Q: An arginine sits on a helix of this bacterial plasmid stabilization protein, beside a stretch of hydrophobic side chains. What does such a site want from an antibody Fv?

The target: MKFRIEKSFARDVDKIYDKRVLKKLRTIISMFEKVETIYEIPHVKKMEGYNTYYRIKISDYRLGIEMISTKEAILVRFLHRKDIYKYFPRKKQK

The starting Fv: VH: EVQLQQSGPELEKPGASVKISCMASGYTFTNYSMNWVKQSNGKSLEWIGNIFHVDGKIRYNQKFKDKATLTVDKSSSTAYMQLKSLTSEDSAVYYCARSFLFFKGFQELDYWGQGTSVTVSS VL: DIVMTQSPATLSVTPGDRVSLSCRASQSVDDDLHWYQQKSHESPRLLIKYNEQVNIPSRFSGSGSGSDFTLSINSVEPEDVGVYYCQNGYSTPLTFGSGTKLEIK

Predicted starting complex, target first:
Amino acid sequence: MKFRIEKSFARDVDKIYDKRVLKKLRTIISMFEKVETIYEIPHVKKMEGYNTYYRIKISDYRLGIEMISTKEAILVRFLHRKDIYKYFPRKKQK
Amino acid sequence: EVQLQQSGPELEKPGASVKISCMASGYTFTNYSMNWVKQSNGKSLEWIGNIFHVDGKIRYNQKFKDKATLTVDKSSSTAYMQLKSLTSEDSAVYYCARSFLFFKGFQELDYWGQGTSVTVSS
Amino acid sequence: DIVMTQSPATLSVTPGDRVSLSCRASQSVDDDLHWYQQKSHESPRLLIKYNEQVNIPSRFSGSGSGSDFTLSINSVEPEDVGVYYCQNGYSTPLTFGSGTKLEIK
Repeated sequence: MKFRIEKSFARDVDKIYDKRVLKKLRTIISMFEKVETIYEIPHVKKMEGYNTYYRIKISDYRLGIEMISTKEAILVRFLHRKDIYKYFPRKKQK
Repeated sequence: EVQLQQSGPELEKPGASVKISCMASGYTFTNYSMNWVKQSNGKSLEWIGNIFHVDGKIRYNQKFKDKATLTVDKSSSTAYMQLKSLTSEDSAVYYCARSFLFFKGFQELDYWGQGTSVTVSS
Repeated sequence: DIVMTQSPATLSVTPGDRVSLSCRASQSVDDDLHWYQQKSHESPRLLIKYNEQVNIPSRFSGSGSGSDFTLSINSVEPEDVGVYYCQNGYSTPLTFGSGTKLEIK
């Protein structure tokens, strides 16, 4: 499965210093290259009320994902569970 | 398959500048950092710096901060390194090498270019 | 800067020998220690990251943590000739050892 990362994800990760969390995150990111569907990744859930947004539980953190197709994901946010739902997914109309 | 294709050998005079390219293919260029490594006399490996072009952050080894300039062109998936004010001490083989996207440890160099020889005439 | 010290500088062996290459860091690098093989006229190749093999023959293994690391080859083959480097991946600047040259008698 293909993935891309957003600048917001990179900035979120840059603020994390817990190496155990970062190692788990790296393991999950490596799985994106190997899996056929997002459901093969452990602790994934589709976000309620949305068709294309998912989150993956990593310790006390959440990896926010946007699926732009069945075979391509965008890594959007990586925030503590108490903060992720304030900022992801963003509800904006065009 | 991941490939890093570097530009060809350079022969330059002292005081000149050279710009080496590293064209990436077989992966999403923006998902990884690009590193540059100097190898002198077929032995010593020295890390020059890296660039993560999603956020544009560049990190230099302080030894090279006044020698090297790192840039990228996202549209061509190509990284560049310019070396200025060349001396005989800059004669070496220069490699590009890929590493993981965030720079908090975890900096193994998993794929390397073929190397670019730079020779500075005396 | 973290200084990486490798020993021995050169190791001359017979095919089938078991060998160990030492790498010592001047400070702890946790488990962020990586090994590369460079054959003559080639670029370095990542062999081992975090003491784990990377698409390489099972005769290669890495061990250690903190500041003392070992690359082991349990039965050397003629194709293993080259220079082996350890690398600090823990902190900037990334640093390499001076290498151990493995050669066949």

A: All structures and binding effects here are inferred by computation, not observed. The arginine is R26. Target residues have no prefix, while H: and L: mark the antibody's heavy and light chains, each numbered sequentially. Every trial modifies the incumbent, the best design so far.

Q: What do H:V54L, H:G105Y and H:E108D do?

A: Initially H:V54 rests on I5 and K7, H:G105 grazes K19, and H:E108 forms a salt bridge with R26. The replacements are predicted to improve binding and are kept. The leucine adds E6, the aspartate retains the bridge, and the tyrosine lies against K19 and L22, plausibly covering surface that glycine leaves bare.

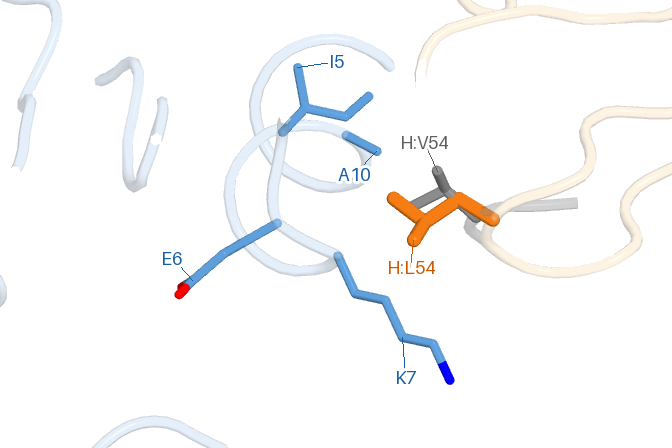
H:V54L beside I5, E6 and K7, with the old side chain gray, the new orange and target residues blue. In every panel, a dashed line is a polar contact in that particular model; the description keeps to bonds found in a majority of the models.

Q: What about H:I58T, H:K104P and L:T92V?

A: Only H:K104 has steady contacts, touching Y17 and hydrogen-bonding to the D14 and I16 backbones. This set is expected to help and joins the incumbent. None of the new residues holds the target, but H:F100 gains S30, and H:L101 trades I5 for R26 and I29. Proline may favor a useful CDR-H3 shape.

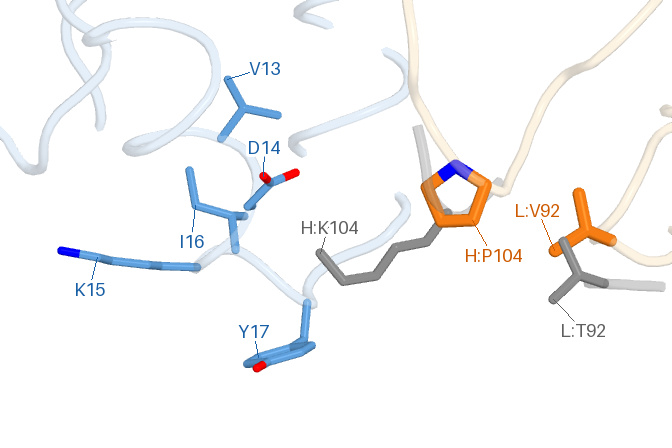
H:K104P and L:T92V, with D14, I16 and Y17.

Q: And H:L54W, H:F102V and H:F106D?

A: H:L54 meets I5 and K7; H:F102 meets F9, A10 and V13; H:F106 spans K19, L22, K23 and R26. The trial is predicted to be strongly deleterious. Tryptophan keeps only K7, valine just brushes D14, and aspartate pairs with R26. One salt bridge probably cannot repay so much lost packing.

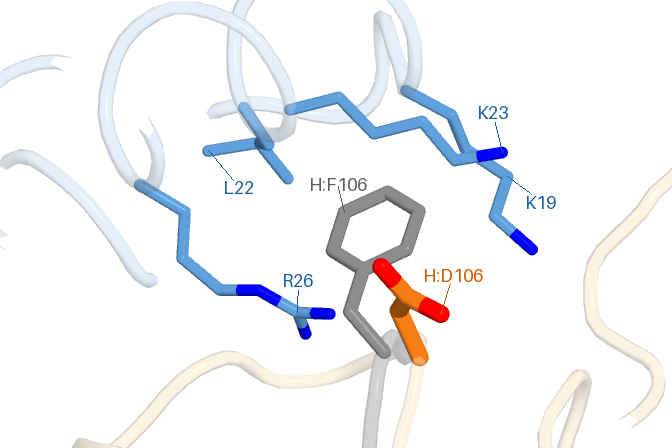
H:F106D among K19, L22, K23 and R26.

Q: How do H:F100Y, H:F102Y and H:Y105D fare?

A: H:F100 lies against F3, R26, I29 and S30, H:F102 against F9, A10 and V13, and H:Y105 against K19 and L22. Predicted binding is greatly impaired. H:Y100 adds a hydrogen bond to the I29 backbone, H:Y102 turns to D14, and H:D105 bridges to K19. The latter two give up nonpolar contacts, which may outweigh the polar gains.

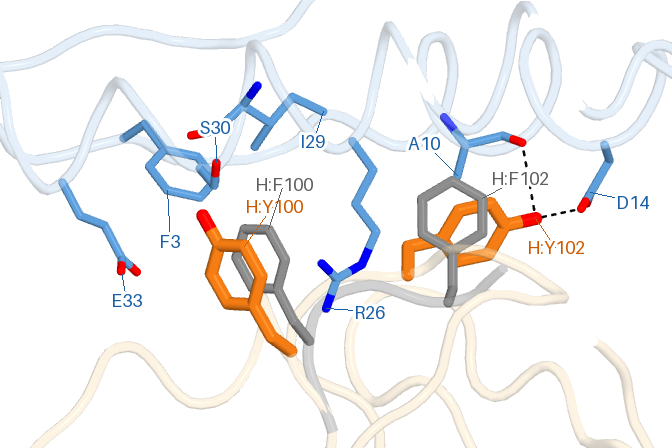
H:F100Y and H:F102Y, with F3, D14, I29 and E33.

Q: What follows from H:T28L, H:N31W and H:F52A?

A: H:N31 touches F3 and hydrogen-bonds to its backbone, while H:T28 skims F3 and H:F52 skims I5 and A10. These are expected to hurt badly. Leucine meets F3 and tryptophan reaches F3, I5, F9, I29 and L75, but the backbone bond disappears and alanine makes no steady contact. The added bulk may displace neighbors, since H:L54, H:F100 and H:L101 all lose contacts.

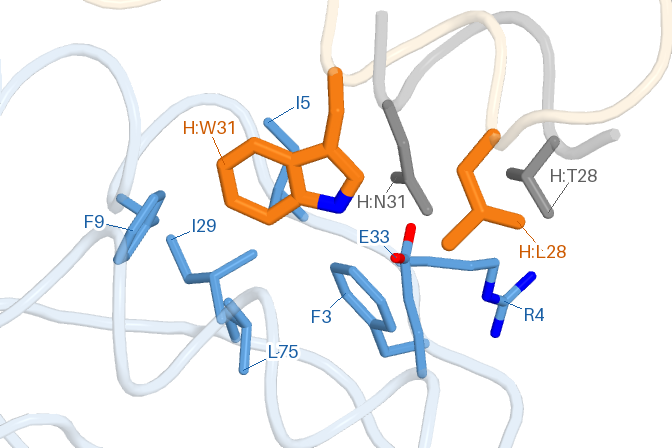
H:N31W and H:T28L near F3, I5, F9 and I29.

Q: And H:Y32E, H:F52L and H:F100R?

A: H:Y32 hydrogen-bonds to E33, H:F52 brushes I5 and A10, and H:F100 covers F3, R26, I29 and S30. The predicted effect is severely deleterious. Arginine pairs with E33, glutamate has no partner, and leucine remains peripheral. Uncovering F3 and I29 is a likely cost.

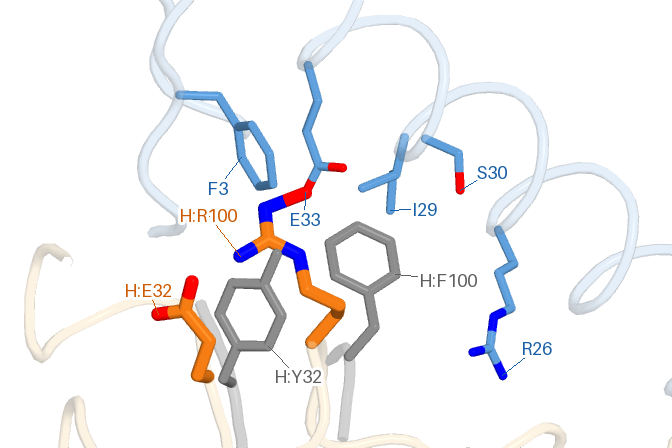
H:F100R and H:Y32E, with F3, I29 and E33.

Q: What of H:T28S, H:F102Y and L:Y90W?

A: H:T28 grazes F3, H:F102 sits on F9, A10 and V13, and L:Y90 touches and hydrogen-bonds to K19. Together they are predicted to impair binding sharply. Serine loses touch, tryptophan meets K19 without the bond, and tyrosine bonds to the A10 backbone but leaves F9. That nonpolar patch may accommodate a hydroxyl poorly.

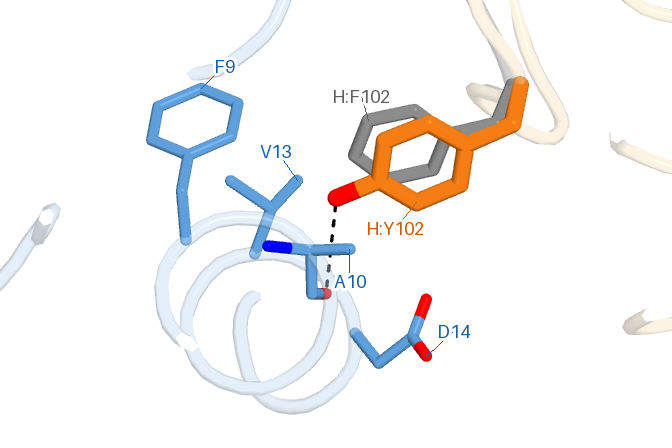
H:F102Y beside F9, A10 and V13.

Q: How about H:N31L, H:D55M and H:F106E?

A: H:N31 holds the F3 backbone, H:D55 skims K7 and A10, and H:F106 covers K19, L22, K23 and R26. This is expected to hurt greatly. Leucine meets F3 and I5, methionine meets A10 and R11, and glutamate bridges to K23. Losing the F3 bond and most of the ring's packing probably costs more.

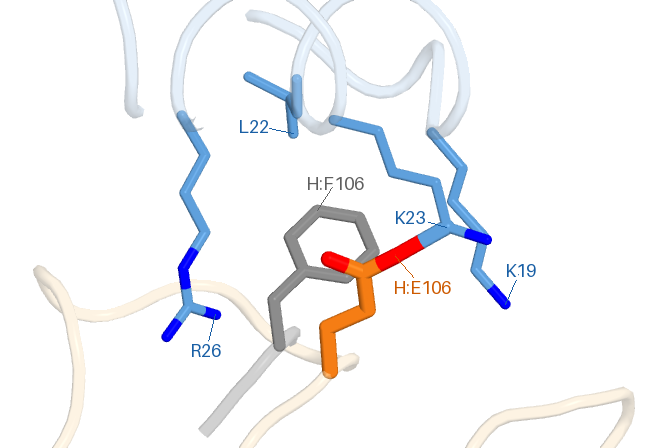
H:F106E facing K19, L22, K23 and R26.

Q: What happens with H:N31Y, H:F103Y and L:D31R?

A: H:N31 bonds to F3, H:F103 nestles among V13, L22, L25 and R26, and L:D31 pairs with K23. The combination is predicted to be highly deleterious. H:Y31 adds R4 and I5, but H:Y103 keeps only V13 and the salt bridge goes. A hydroxyl likely suits that hydrophobic cluster poorly, and arginine cannot complement a lysine's charge.

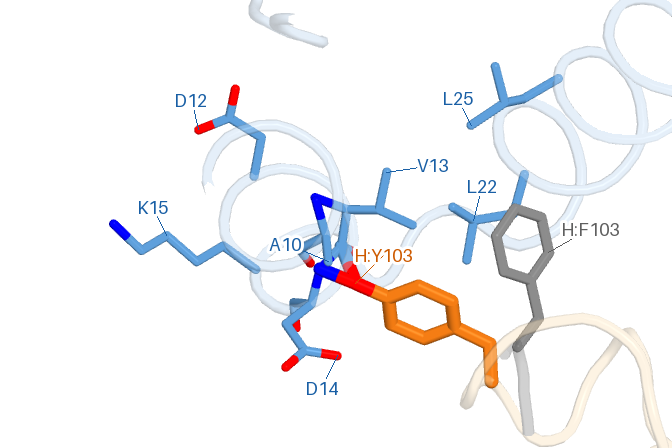
H:F103Y with V13, L22 and L25.

Q: And H:T30Y, H:Y32F and H:F103W?

A: H:T30 brushes I5, H:Y32 bonds to E33, and H:F103 contacts V13, L22, L25 and R26. Modelled binding is heavily impaired. H:Y30 stays marginal and tryptophan keeps the same partners, but the E33 bond vanishes. H:F100 and H:L101 both leave R26, perhaps crowded by the larger ring.

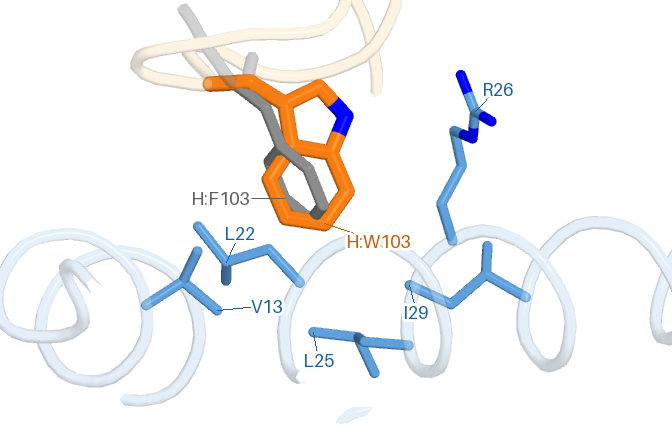
H:F103W among V13, L22, L25 and R26.

Q: Where do H:T28F, H:F106L and L:Y90N lead?

A: H:T28 skims F3, H:F106 runs along the helix from K19 to R26, and L:Y90 holds K19. They are expected to hurt. H:F28 finds K2 and R4, leucine retains L22, K23 and R26, and asparagine still bonds to K19. Neither of those two packs against K19, which may explain the decline.

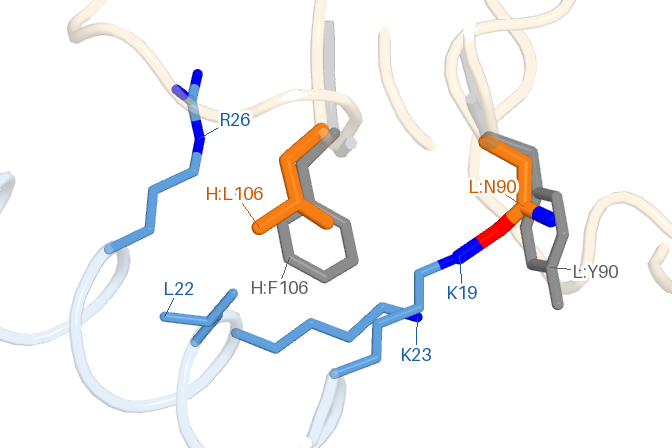
H:F106L and L:Y90N, with K19, L22, K23 and R26.

Q: What about H:H53P and L:Y50S?

A: H:H53 has no stable target contact, and L:Y50 only grazes R26. The pair is predicted to be beneficial and enters the incumbent. Neither new residue engages the target, though H:L101 gains F3. The contacts do not clearly explain this result.

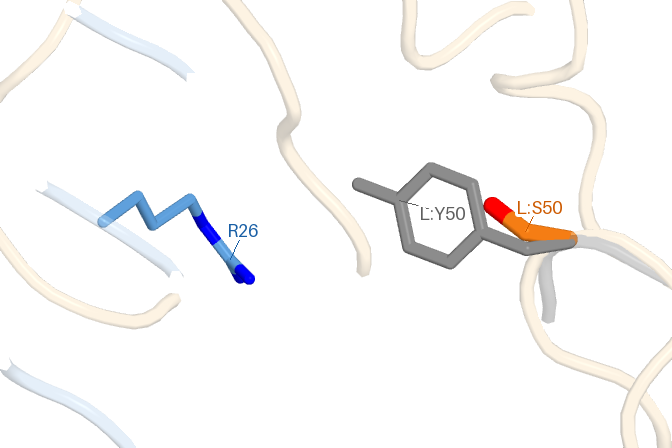
L:Y50S near R26.

Q: How do H:L54V, H:K57N and H:L101Y compare?

A: H:L54 touches I5 and K7, H:K57 forms a salt bridge with D14, and H:L101 meets F3, R26 and I29. The trial is predicted to impair binding severely. Valine drops I5, the bridge breaks, and tyrosine moves over to A10, V13 and D14, suggesting that it does not fit the leucine's place.

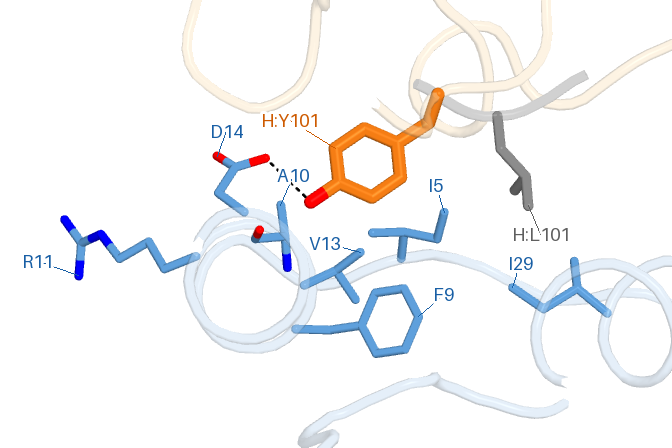
H:L101Y with A10, V13, D14 and I29.

Q: And H:N31V, H:D55L and H:F106Y?

A: H:N31 bonds to F3, H:D55 brushes A10, and H:F106 covers K19, L22, K23 and R26. A strongly deleterious effect is predicted. Valine and leucine add packing, but the F3 bond is lost, and tyrosine bonds to the K19 backbone while leaving L22. H:F100 and H:L101 also shed contacts, so peripheral gains may come at the center's expense.

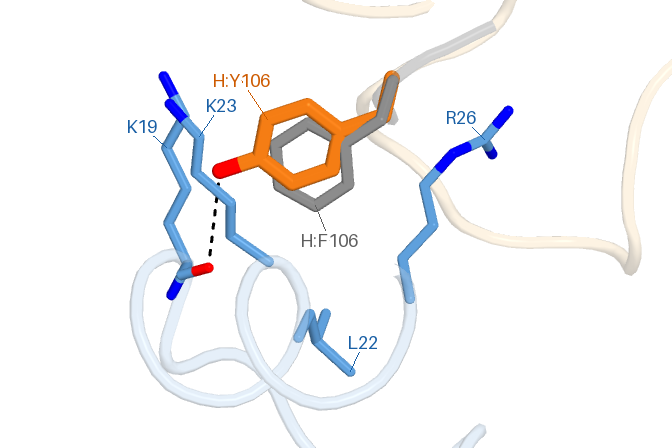
H:F106Y alongside K19, L22, K23 and R26.

Q: What do H:Y105W, H:F106Q and H:D108Q bring?

A: H:Y105 and H:F106 share K19 and L22, the latter also covers K23 and R26, and H:D108 pairs with R26. These are predicted to impair binding. Tryptophan spreads onto K23 and R26, but H:Q106 keeps only R26 and H:Q108 hardly reaches it. The wider ring apparently cannot offset the lost packing and charge.

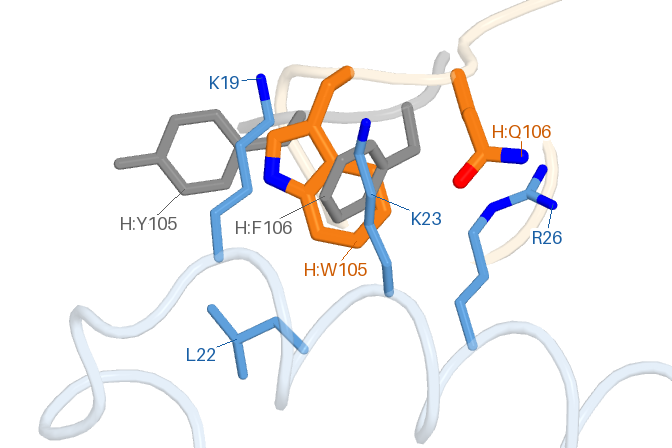
H:F106Q and H:Y105W, with K19, L22, K23 and R26.

Q: What of H:Y32W, H:D108L and L:K49A?

A: H:Y32 bonds to E33, H:D108 bridges to R26, and L:K49 puts a positive charge near that arginine. The set is expected to hurt severely. Tryptophan touches E33 without bonding, and the other two have no steady contact. Any relief from repulsion seems smaller than the loss of both polar links.

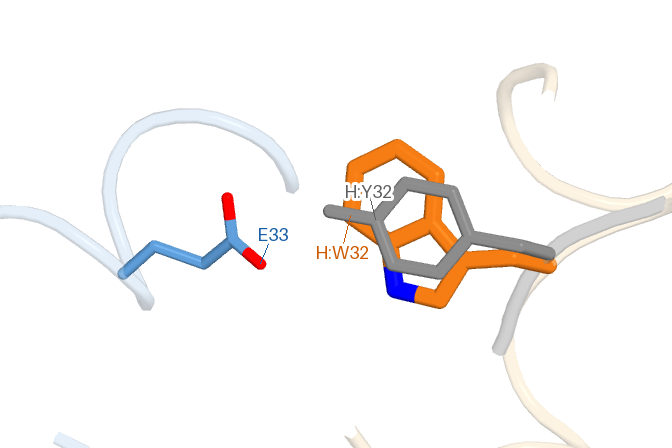
H:Y32W beside E33.

Q: Which design is best overall?

A: The incumbent carrying H:H53P, H:V54L, H:I58T, H:K104P, H:G105Y, H:E108D, L:Y50S and L:T92V. Together these are predicted to improve binding greatly over the start, with a confidently modelled interface.

Its sequence: VH: EVQLQQSGPELEKPGASVKISCMASGYTFTNYSMNWVKQSNGKSLEWIGNIFPLDGKTRYNQKFKDKATLTVDKSSSTAYMQLKSLTSEDSAVYYCARSFLFFPYFQDLDYWGQGTSVTVSS VL: DIVMTQSPATLSVTPGDRVSLSCRASQSVDDDLHWYQQKSHESPRLLIKSNEQVNIPSRFSGSGSGSDFTLSINSVEPEDVGVYYCQNGYSVPLTFGSGTKLEIK

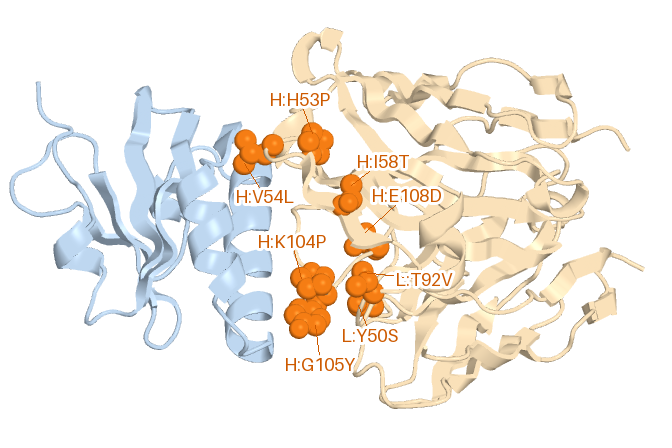
The final complex, target pale blue and binder pale orange, with side chains that differ from the start as orange spheres.

Q: So what does this target want?

A: Replacements come in groups, so individual preferences remain inferences. The predictions favor a hydrophobic CDR-H3: H:F100 and H:L101 over F3 and I29, H:F102 and H:F103 around V13, and H:Y105 and H:F106 along K19 and L22, with proline at H:104 between them. R26 is met both by nonpolar packing and by an acid at H:108.

Around that center, they favor leucine at H:54 against I5 and K7, hydrogen bonds from H:N31 to the F3 backbone, H:Y32 to E33 and L:Y90 to K19, and salt bridges from H:K57 to D14 and from L:D31 and L:D32 to K23. They disfavor designs that give the central phenylalanines hydroxyls, charges or a different size, or that trade the surrounding polar links for extra bulk.